Nanobody mutations against a bacterial glyoxalase-family protein

The binder covers a surface made mostly of β-strands and their adjoining loops, where aromatic and aliphatic side chains lie among polar and charged ones. The target is a bacterial glyoxalase/fosfomycin resistance/dioxygenase domain-containing protein, and the binder is a 122-residue nanobody (VHH). All structures and binding changes here come from a computational assessment of each variant's interface, not from measurement.

Target sequence: MYLGHFSVSLAVKDIRKSLTFYEALGFEKLDGDVEQNWLILKSGEAKIGLFQGMFEEDLLTFNPSDARALEKALKDKGIEPETGTSGDEGPAHFVLKDPDGRTILVDQF

Starting nanobody: QVQLVESGGGLVQAGGSLRLSCAASGFTGGLIGSAWFRRAPGKEREFVAAIDAFWGETFYTDSVKGRFTISRDHAKNTVSLQMNSLRPEDTAVYYCAAKSPALLLRGGSYYWGQGTRVTVSA

A model of the two together, with the target as the first chain:
């Protein structure tokens, strides 16, 4: 089972302060616009997103090649998504909550 | 309000090329992925290509692999579809589509553009 590439989407209170902090750690801008309150940053293999005012909780994200197959396999293991995929083909996503309530977004393009 | 505006459609002969472009505005929720879909006459809308914002990974439907290239201009917040070696069966209305985390968390999937027509003559 492979969930795809991992990234984290952080809900930040002050994206400019956050950008300064992560740049000091060696992250650089990959995408986004600070004036639009979102950024994608990288440091080697680490990818993080900064989002101000768009959602309240940090998101653990994965981009698989087949979200529907993953959802089925997880359901067979007794893991029920908070929000499931829809339709039979094409892009799909589902949302999980871990035992501590962390939001996991599994998103196939 | 989110708006996606396609451009670059038109009439082209088989074997020719077109470049579609999509500009996003009002997109304060972050653009974490972009895609192109198309609707041929008498058919349902189908997936063509996608690109993610974190990894730059691209995805293509089989019928366009090797002929179409999706790319993203990060500075301009635009996505493009370079279409080479066009065939009459590529004739369709092409739709730009985009995702944000907030939309996905609300149970949505894509924001949609209005479409741009591509006609490939024999």
């Amino acid at each position: 089972m492979y969930l795809g590439h991992f990234s984290v989407s952080l809900a930040v209170k002050d994206i400019r302060k956050s950008l300064t902090f992560y740049e000091a750690l060696g992250f650089e801008k990959l995408d986004g616009d600070v004036e639009q309150n979102w950024l994608i940053l990288k440091s080697g293999e680490a990818k993080i997103g900064l989002f101000q005012g768009m959602f309240e909780e940090d998101l653990l994200t994965f981009n698989p090649s087949d979200a529907r197959a993953l959802e089925k396999a997880l359901k067979d293991k007794g893991i029920e998504p908070e929000t499931g995929t829809s339709g039979d083909e094409g892009p799909a996503h589902f949302v999980l909550k871990d035992p501590d309530g962390r939001t996991i977004l599994v998103d196939q393009f | 309000q989110v708006q996606l505006v396609e451009s670059g459609g038109g009439l082209v002969q088989a074997g020719g090329s077109l470049r579609l472009s999509c500009a996003a505005s009002g997109f304060t929720g972050g653009l974490i992925g972009s895609a192109w879909f198309r609707r041929a006459p008498g058919k349902e809308r189908e997936f063509v290509a996608a690109i993610d914002a974190f990894w730059g990974e691209t995805f293509y439907t089989d019928s366009v692999k090797g002929r179409f290239t999706i790319s993203r201009d990060h500075a301009k917040n635009t996505v493009s579809l370079q279409m080479n070696s066009l065939r009459p069966e590529d004739t369709a209305v092409y739709y730009c589509a985009a995702k944000s985390p907030a939309l996905l968390l609300r149970g949505g999937s894509y924001y949609w553009g209005q479409g741009t027509r591509v006609t490939v003559s024999a």

Residues are numbered sequentially along each chain, not by an antibody scheme. At the start, the binder's CDR1 lies against target W38 and F51, CDR2 reaches target H5, S7, I40, K47 and F109, and CDR3 covers target F55, L59, H93 and D107. The framework meets target D31 and P91. Each variant is made from the parent, meaning the best design so far, and compared with it.

1. L103Q is predicted to weaken binding. Neither leucine nor glutamine at this CDR3 position keeps a consistent contact with the target, so the contacts do not explain the loss.

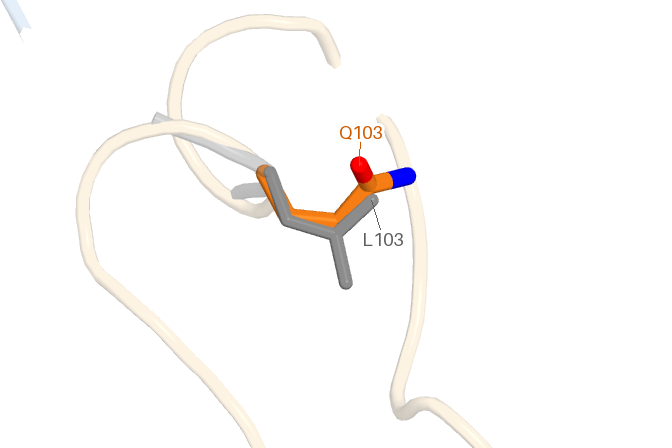
L103Q, with the old side chain in gray and the new one in orange; target residues, blue in the close-ups, are too distant to appear here. In every panel, a dashed line is a polar contact in that particular model; a bond that most other predictions lack is treated as absent in the text.

2. D52E/W55P/L105S comes out behind in the prediction. In CDR2, E52 still rests on target F109 but puts its negative charge near target D107, while P55 keeps target H5 and trades tryptophan's packing on target K47 for a backbone hydrogen bond. In CDR3, S105 retains target F55 but loses target L59. The binder also shifts on the surface. Charge repulsion and reduced hydrophobic contact are both plausible causes, and their effects cannot be separated.

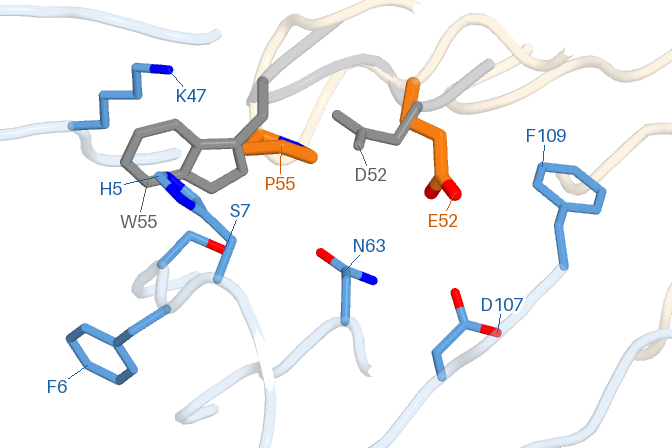
W55P and D52E, shown with target H5, K47, D107 and F109.

3. G33R is disfavored by the calculation. This CDR1 glycine only grazes target F109, whereas arginine packs against it and against target D107, forming a salt bridge with D107 and a hydrogen bond to its backbone. These gains do not account for the result. The position may need glycine's small size or backbone freedom.

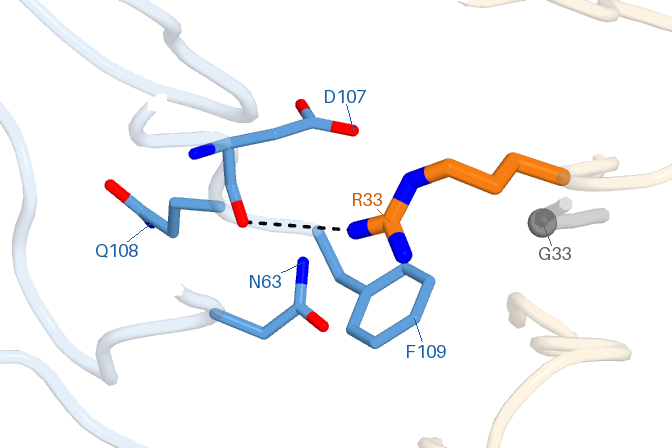
G33R beside target N63, D107, Q108 and F109.

4. G30L gives a poorer predicted binder. Glycine in this part of CDR1 brushes target W38, F51 and M54; leucine stays marginal to W38 and M54 and no longer reaches F51. The extra bulk apparently finds no useful packing.

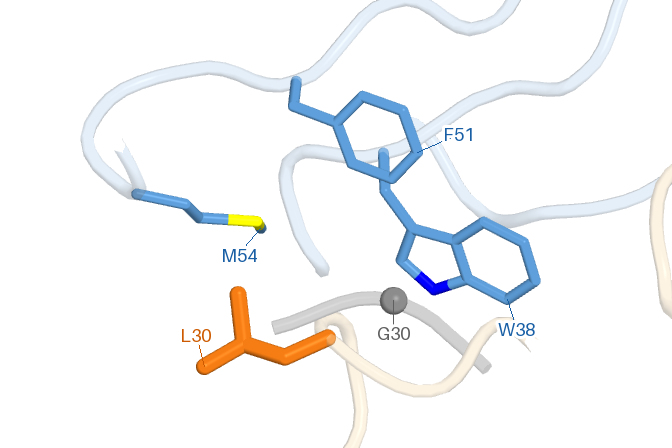
G30L near target W38, F51 and M54.

5. G33W/K99I/P101Y is predicted to impair binding severely. In the parent's CDR3, K99 forms a salt bridge with target D107 and P101 sits against target F51 and F55. The variant removes that charge and puts large rings in both CDR1 and CDR3. It cannot be placed reliably on the target, so its contacts are unknown and no single mutation can be blamed.

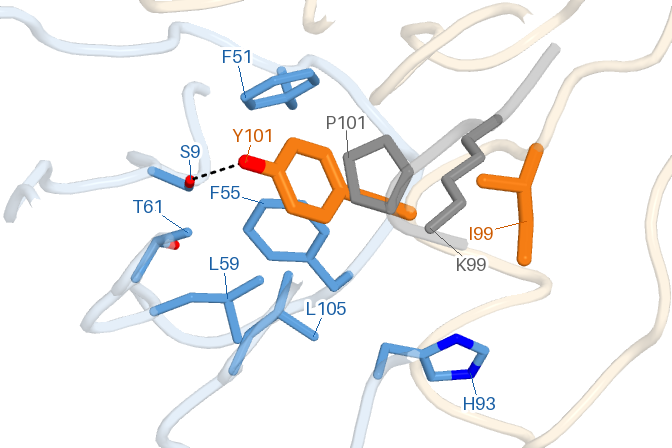
P101Y and K99I, with target residues including F51, F55, L59 and H93.

6. G56Q is predicted to improve binding, and the variant becomes the parent. The CDR2 glycine has no lasting contact, while glutamine just reaches target L30 and D31. A long polar side chain may extend the edge of the interface, though such light contact is only a partial explanation.

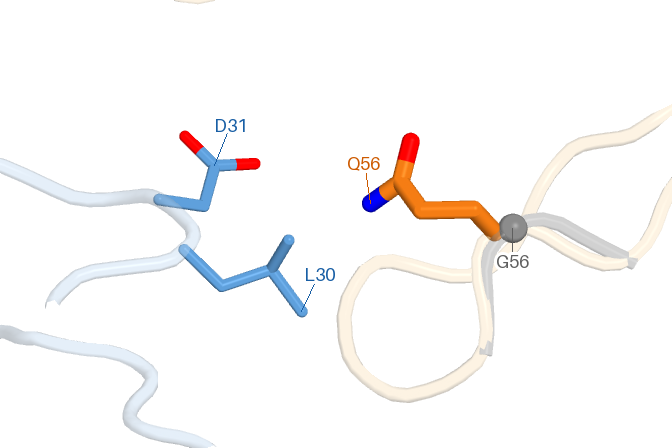
G56Q next to target L30 and D31.

7. With L104P, the design falls behind its parent in the prediction. The CDR3 leucine lies against target H93, L105 and D107 and makes a backbone hydrogen bond to H93. Proline, which is shorter and has no amide hydrogen, loses that bond and the D107 contact. Among other rearrangements, neighboring binder L105 leaves target F55, suggesting that proline also disturbs the loop.

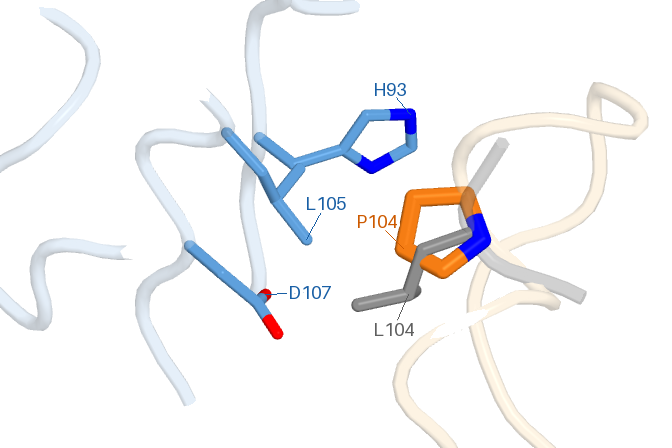
L104P against target H93, L105 and D107.

8. G29D is favored by the calculation and is carried forward with G56Q. Glycine at this CDR1 position only skims target F51 and M54, whereas aspartate packs against M54. Binder Q56 also settles onto target L30. No salt bridge appears, so the benefit may come from packing or a less flexible loop.

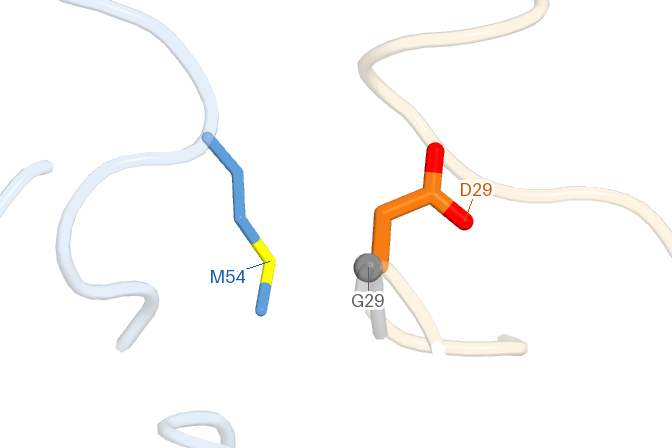
G29D alongside target M54.

9. G30S leaves predicted binding about the same and is not kept. Serine turns glycine's glancing contacts with target W38, F51 and M54 into packing, and binder Q56 gains a hydrogen bond to target D31. However, binder D29 leaves target M54, and hydrogen bonds from binder T28 to target Q36 and from binder F54 to target K47 disappear. A small side chain seems to fit where leucine does not, with gains and losses cancelling.

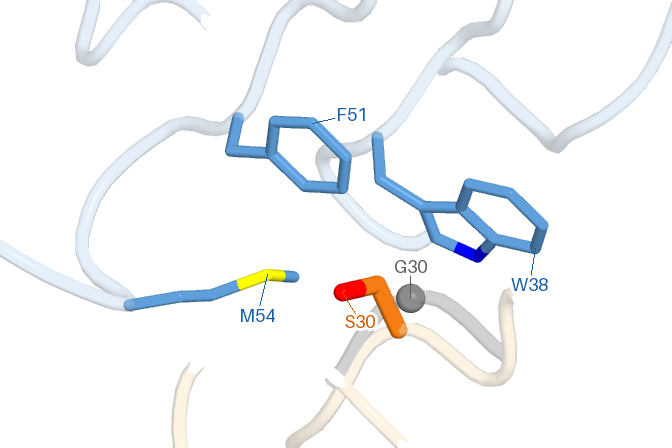
G30S among target W38, F51 and M54.

10. G26S/F54L/L105T makes a much poorer predicted binder. In CDR2, F54 spans target S7, I40, I48, G49 and F51; leucine keeps only I40 of these and picks up target F109. In CDR3, threonine holds target L59 but gives up leucine's contacts with target F55 and V95. In CDR1, S26 loses glycine's faint contact with target Q36. Thinner coverage of the hydrophobic patches is a likely cause, although no mutation is isolated.

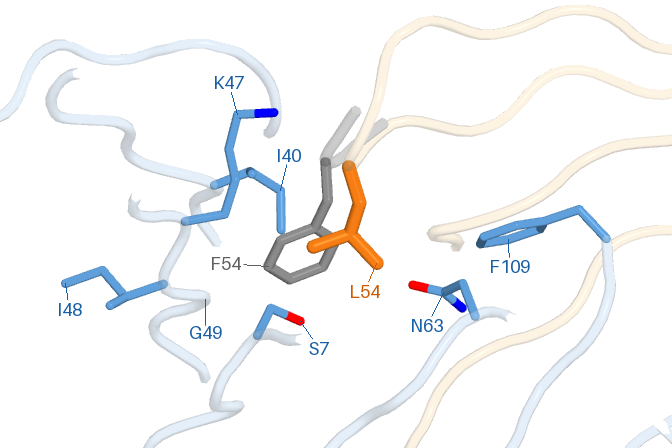
F54L, with target residues including S7, I40, K47 and F109.

11. D52F is strongly disfavored by the calculation. Like aspartate, phenylalanine at this CDR2 position rests on target F109, and it also reaches target N63, but binder F54 loses its backbone hydrogen bond to target K47. The ring may be too bulky for the loop to sit as before; the contacts alone do not explain so large a drop.

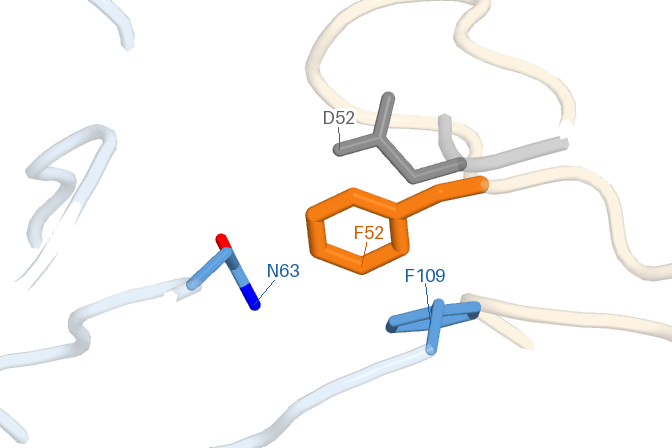
D52F beside target N63 and F109.

12. F54M comes out about level in the prediction, so the parent keeps phenylalanine. Methionine retains target S7, I40 and I48, loses target G49 and F51, and packs against target K47 in place of the backbone hydrogen bond. A long, flexible nonpolar side chain appears able to stand in for the ring.

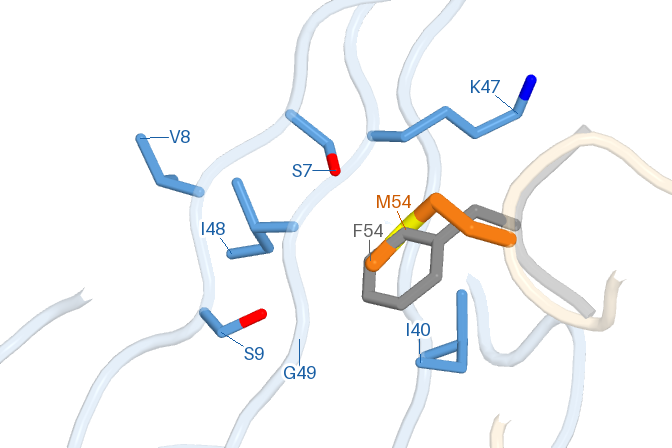
F54M over target S7, I40, K47, I48 and their neighbors.

13. L31I has little effect on predicted binding and is not carried forward. In CDR1, isoleucine packs against target W38, which leucine only grazes in the parent, while binder F54 loses target F51. This looks like an even exchange of hydrophobic contact.

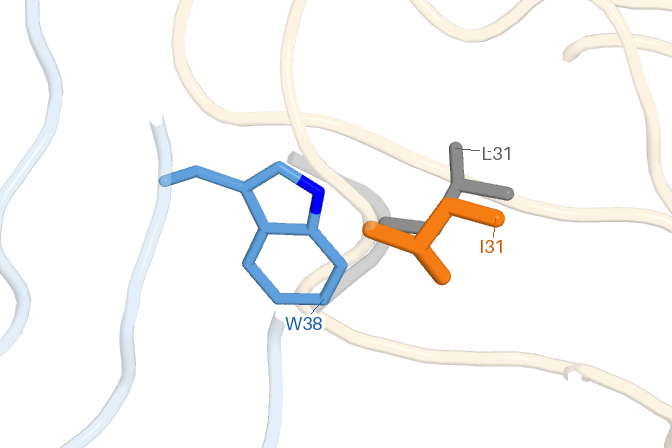
L31I next to target W38.

14. F54K is predicted to weaken binding. Lysine keeps target S7 and I40 and forms hydrogen bonds to target S7 and S9, but loses target I48, G49 and F51 and the backbone bond to K47. Since methionine is tolerated, the likely cost is placing a charge on a largely nonpolar patch.

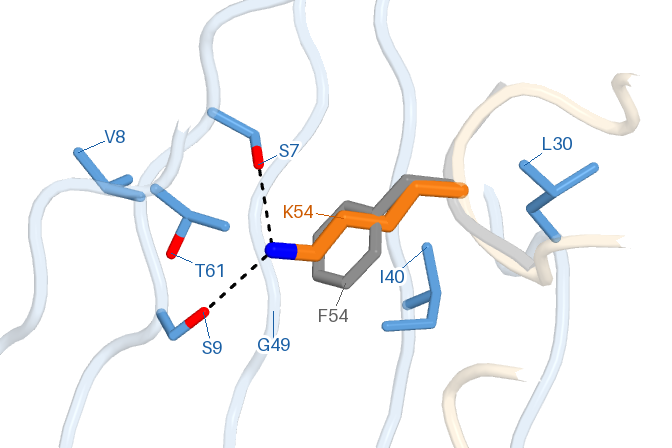
F54K, with target residues including S7, S9, I40 and G49.

15. D52Y comes out behind in the prediction. Tyrosine keeps aspartate's contact with target F109 and adds packing and a hydrogen bond to target N63. Elsewhere, binder T28, D29 and F47 lose their respective contacts with target Q36, M54 and P91. Bulk again seems unwelcome here, though the hydrogen bond may explain why tyrosine costs less than phenylalanine.

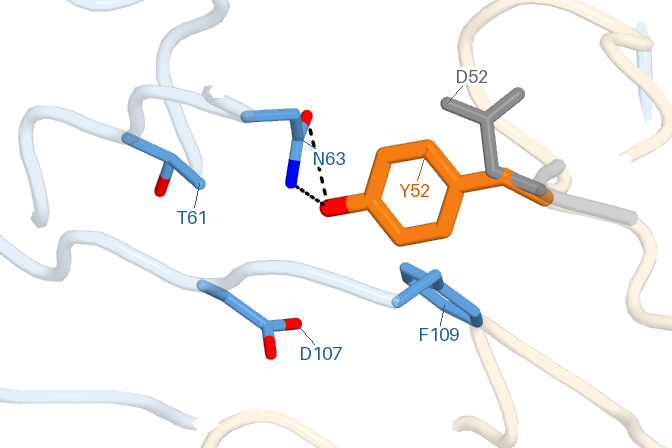
D52Y near target T61, N63, D107 and F109.

16. G26D is neither favored nor disfavored by the calculation, and the parent stands. Glycine lies at the fringe of target Q36, and aspartate has no persistent partner. Binder L31 gains packing on target W38, while binder T28, D29 and F54 lose contacts with target Q36, M54 and F51, respectively. These shifts appear to matter little overall.

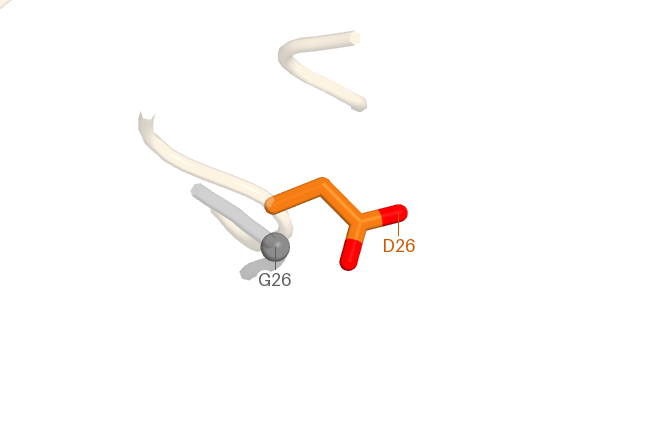
G26D, with no target residue near enough to be drawn.

17. I32T gives about as good a predicted binder as the parent and is not adopted. Threonine preserves this CDR1 residue's contact with target F51 and adds target W38, perhaps because it shares isoleucine's β-branched shape. Binder F54 loses its backbone hydrogen bond to target K47 at no evident net cost.

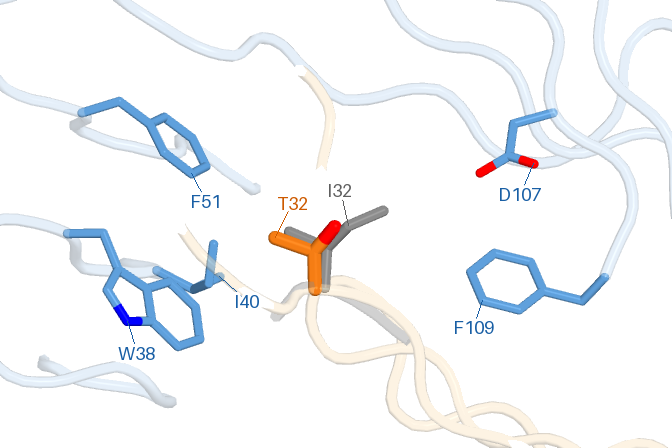
I32T, with target residues including W38, I40 and F51.

18. K99M is predicted to weaken binding sharply. Methionine keeps lysine's packing against target F109 but cannot form the salt bridge with target D107. The side chains are similar in size and little else changes, so the lost charge pair is the most likely cause.

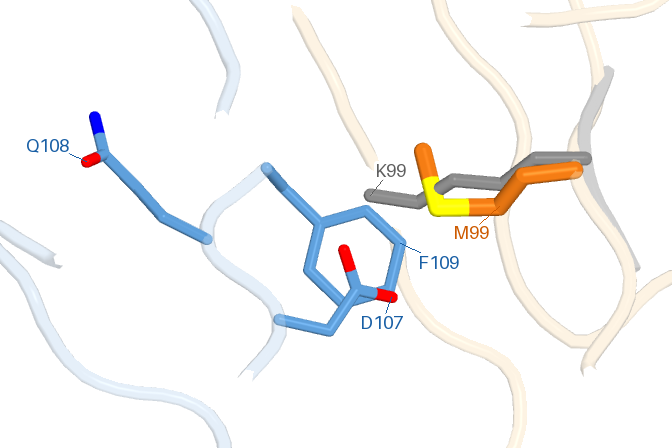
K99M beside target D107, Q108 and F109.

19. T28N/S34R/W55F comes out ahead in the prediction and becomes the parent. In CDR1, N28 preserves threonine's hydrogen bonds to target Q36 and W38, and position 34 has no stable target contact before or after. In CDR2, the smaller ring of F55 stays on target H5 and K47 and exchanges target F6 for S7. Binder I32 and A53 gain packing on target W38, and binder Q56 forms a hydrogen bond to target D31. Those same gains accompany the neutral G30S, so they may not explain the improvement, and credit belongs to the mutations as a set.

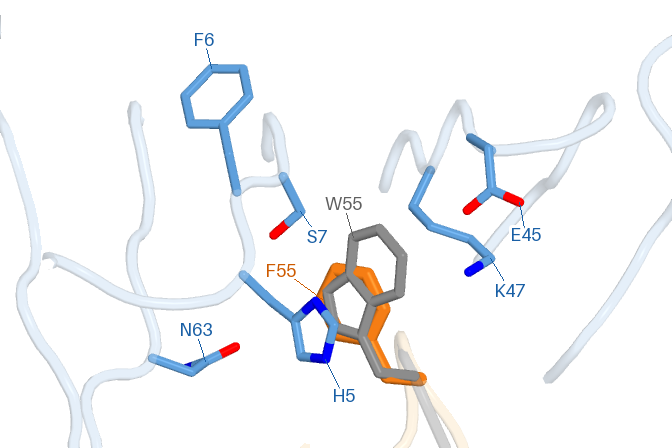
W55F, with target residues including H5, F6, S7 and K47.

The best design overall carries T28N/G29D/S34R/W55F/G56Q. It is a far better predicted binder than the starting nanobody, and its interface is modelled with confidence.

Final nanobody: QVQLVESGGGLVQAGGSLRLSCAASGFNDGLIGRAWFRRAPGKEREFVAAIDAFFQETFYTDSVKGRFTISRDHAKNTVSLQMNSLRPEDTAVYYCAAKSPALLLRGGSYYWGQGTRVTVSA

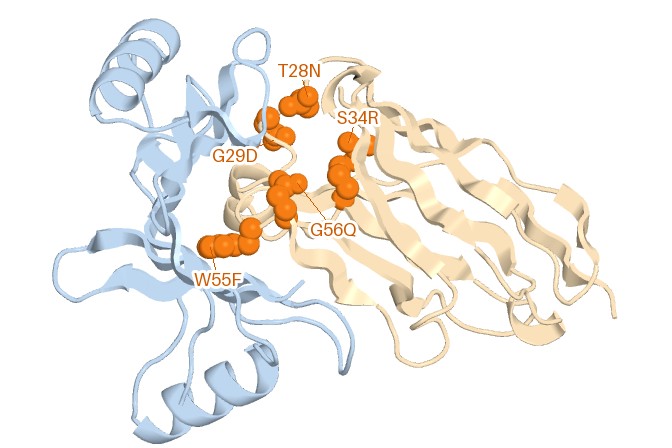
The whole final complex, with the target in pale blue, the binder in pale orange and the side chains that differ from the start as orange spheres.

Against this target, the predictions favor broad hydrophobic coverage together with a well-placed positive charge, binder K99 opposite target D107. Binder position 54 does best with phenylalanine or methionine over target S7 and I40. In CDR3, they favor L104 on target H93 and L105. The best design also retains binder P101 and L105 on the patch around target F55, though these are changed only alongside other mutations. Its framework contacts, F37 and F47 on target P91 and R72 and H74 on target D31, are untested.

Around that core, the calculation prefers binder Q56 near target L30 and D31, binder D29 against target M54, and binder N28, R34 and F55 together. It disfavors removing the charge at binder position 99, lysine at 54, aromatic rings at 52, large side chains at 30 or 33, glutamine at 103 and proline at 104. Extra contacts alone do not ensure better predicted binding, particularly when they come from a much bulkier side chain.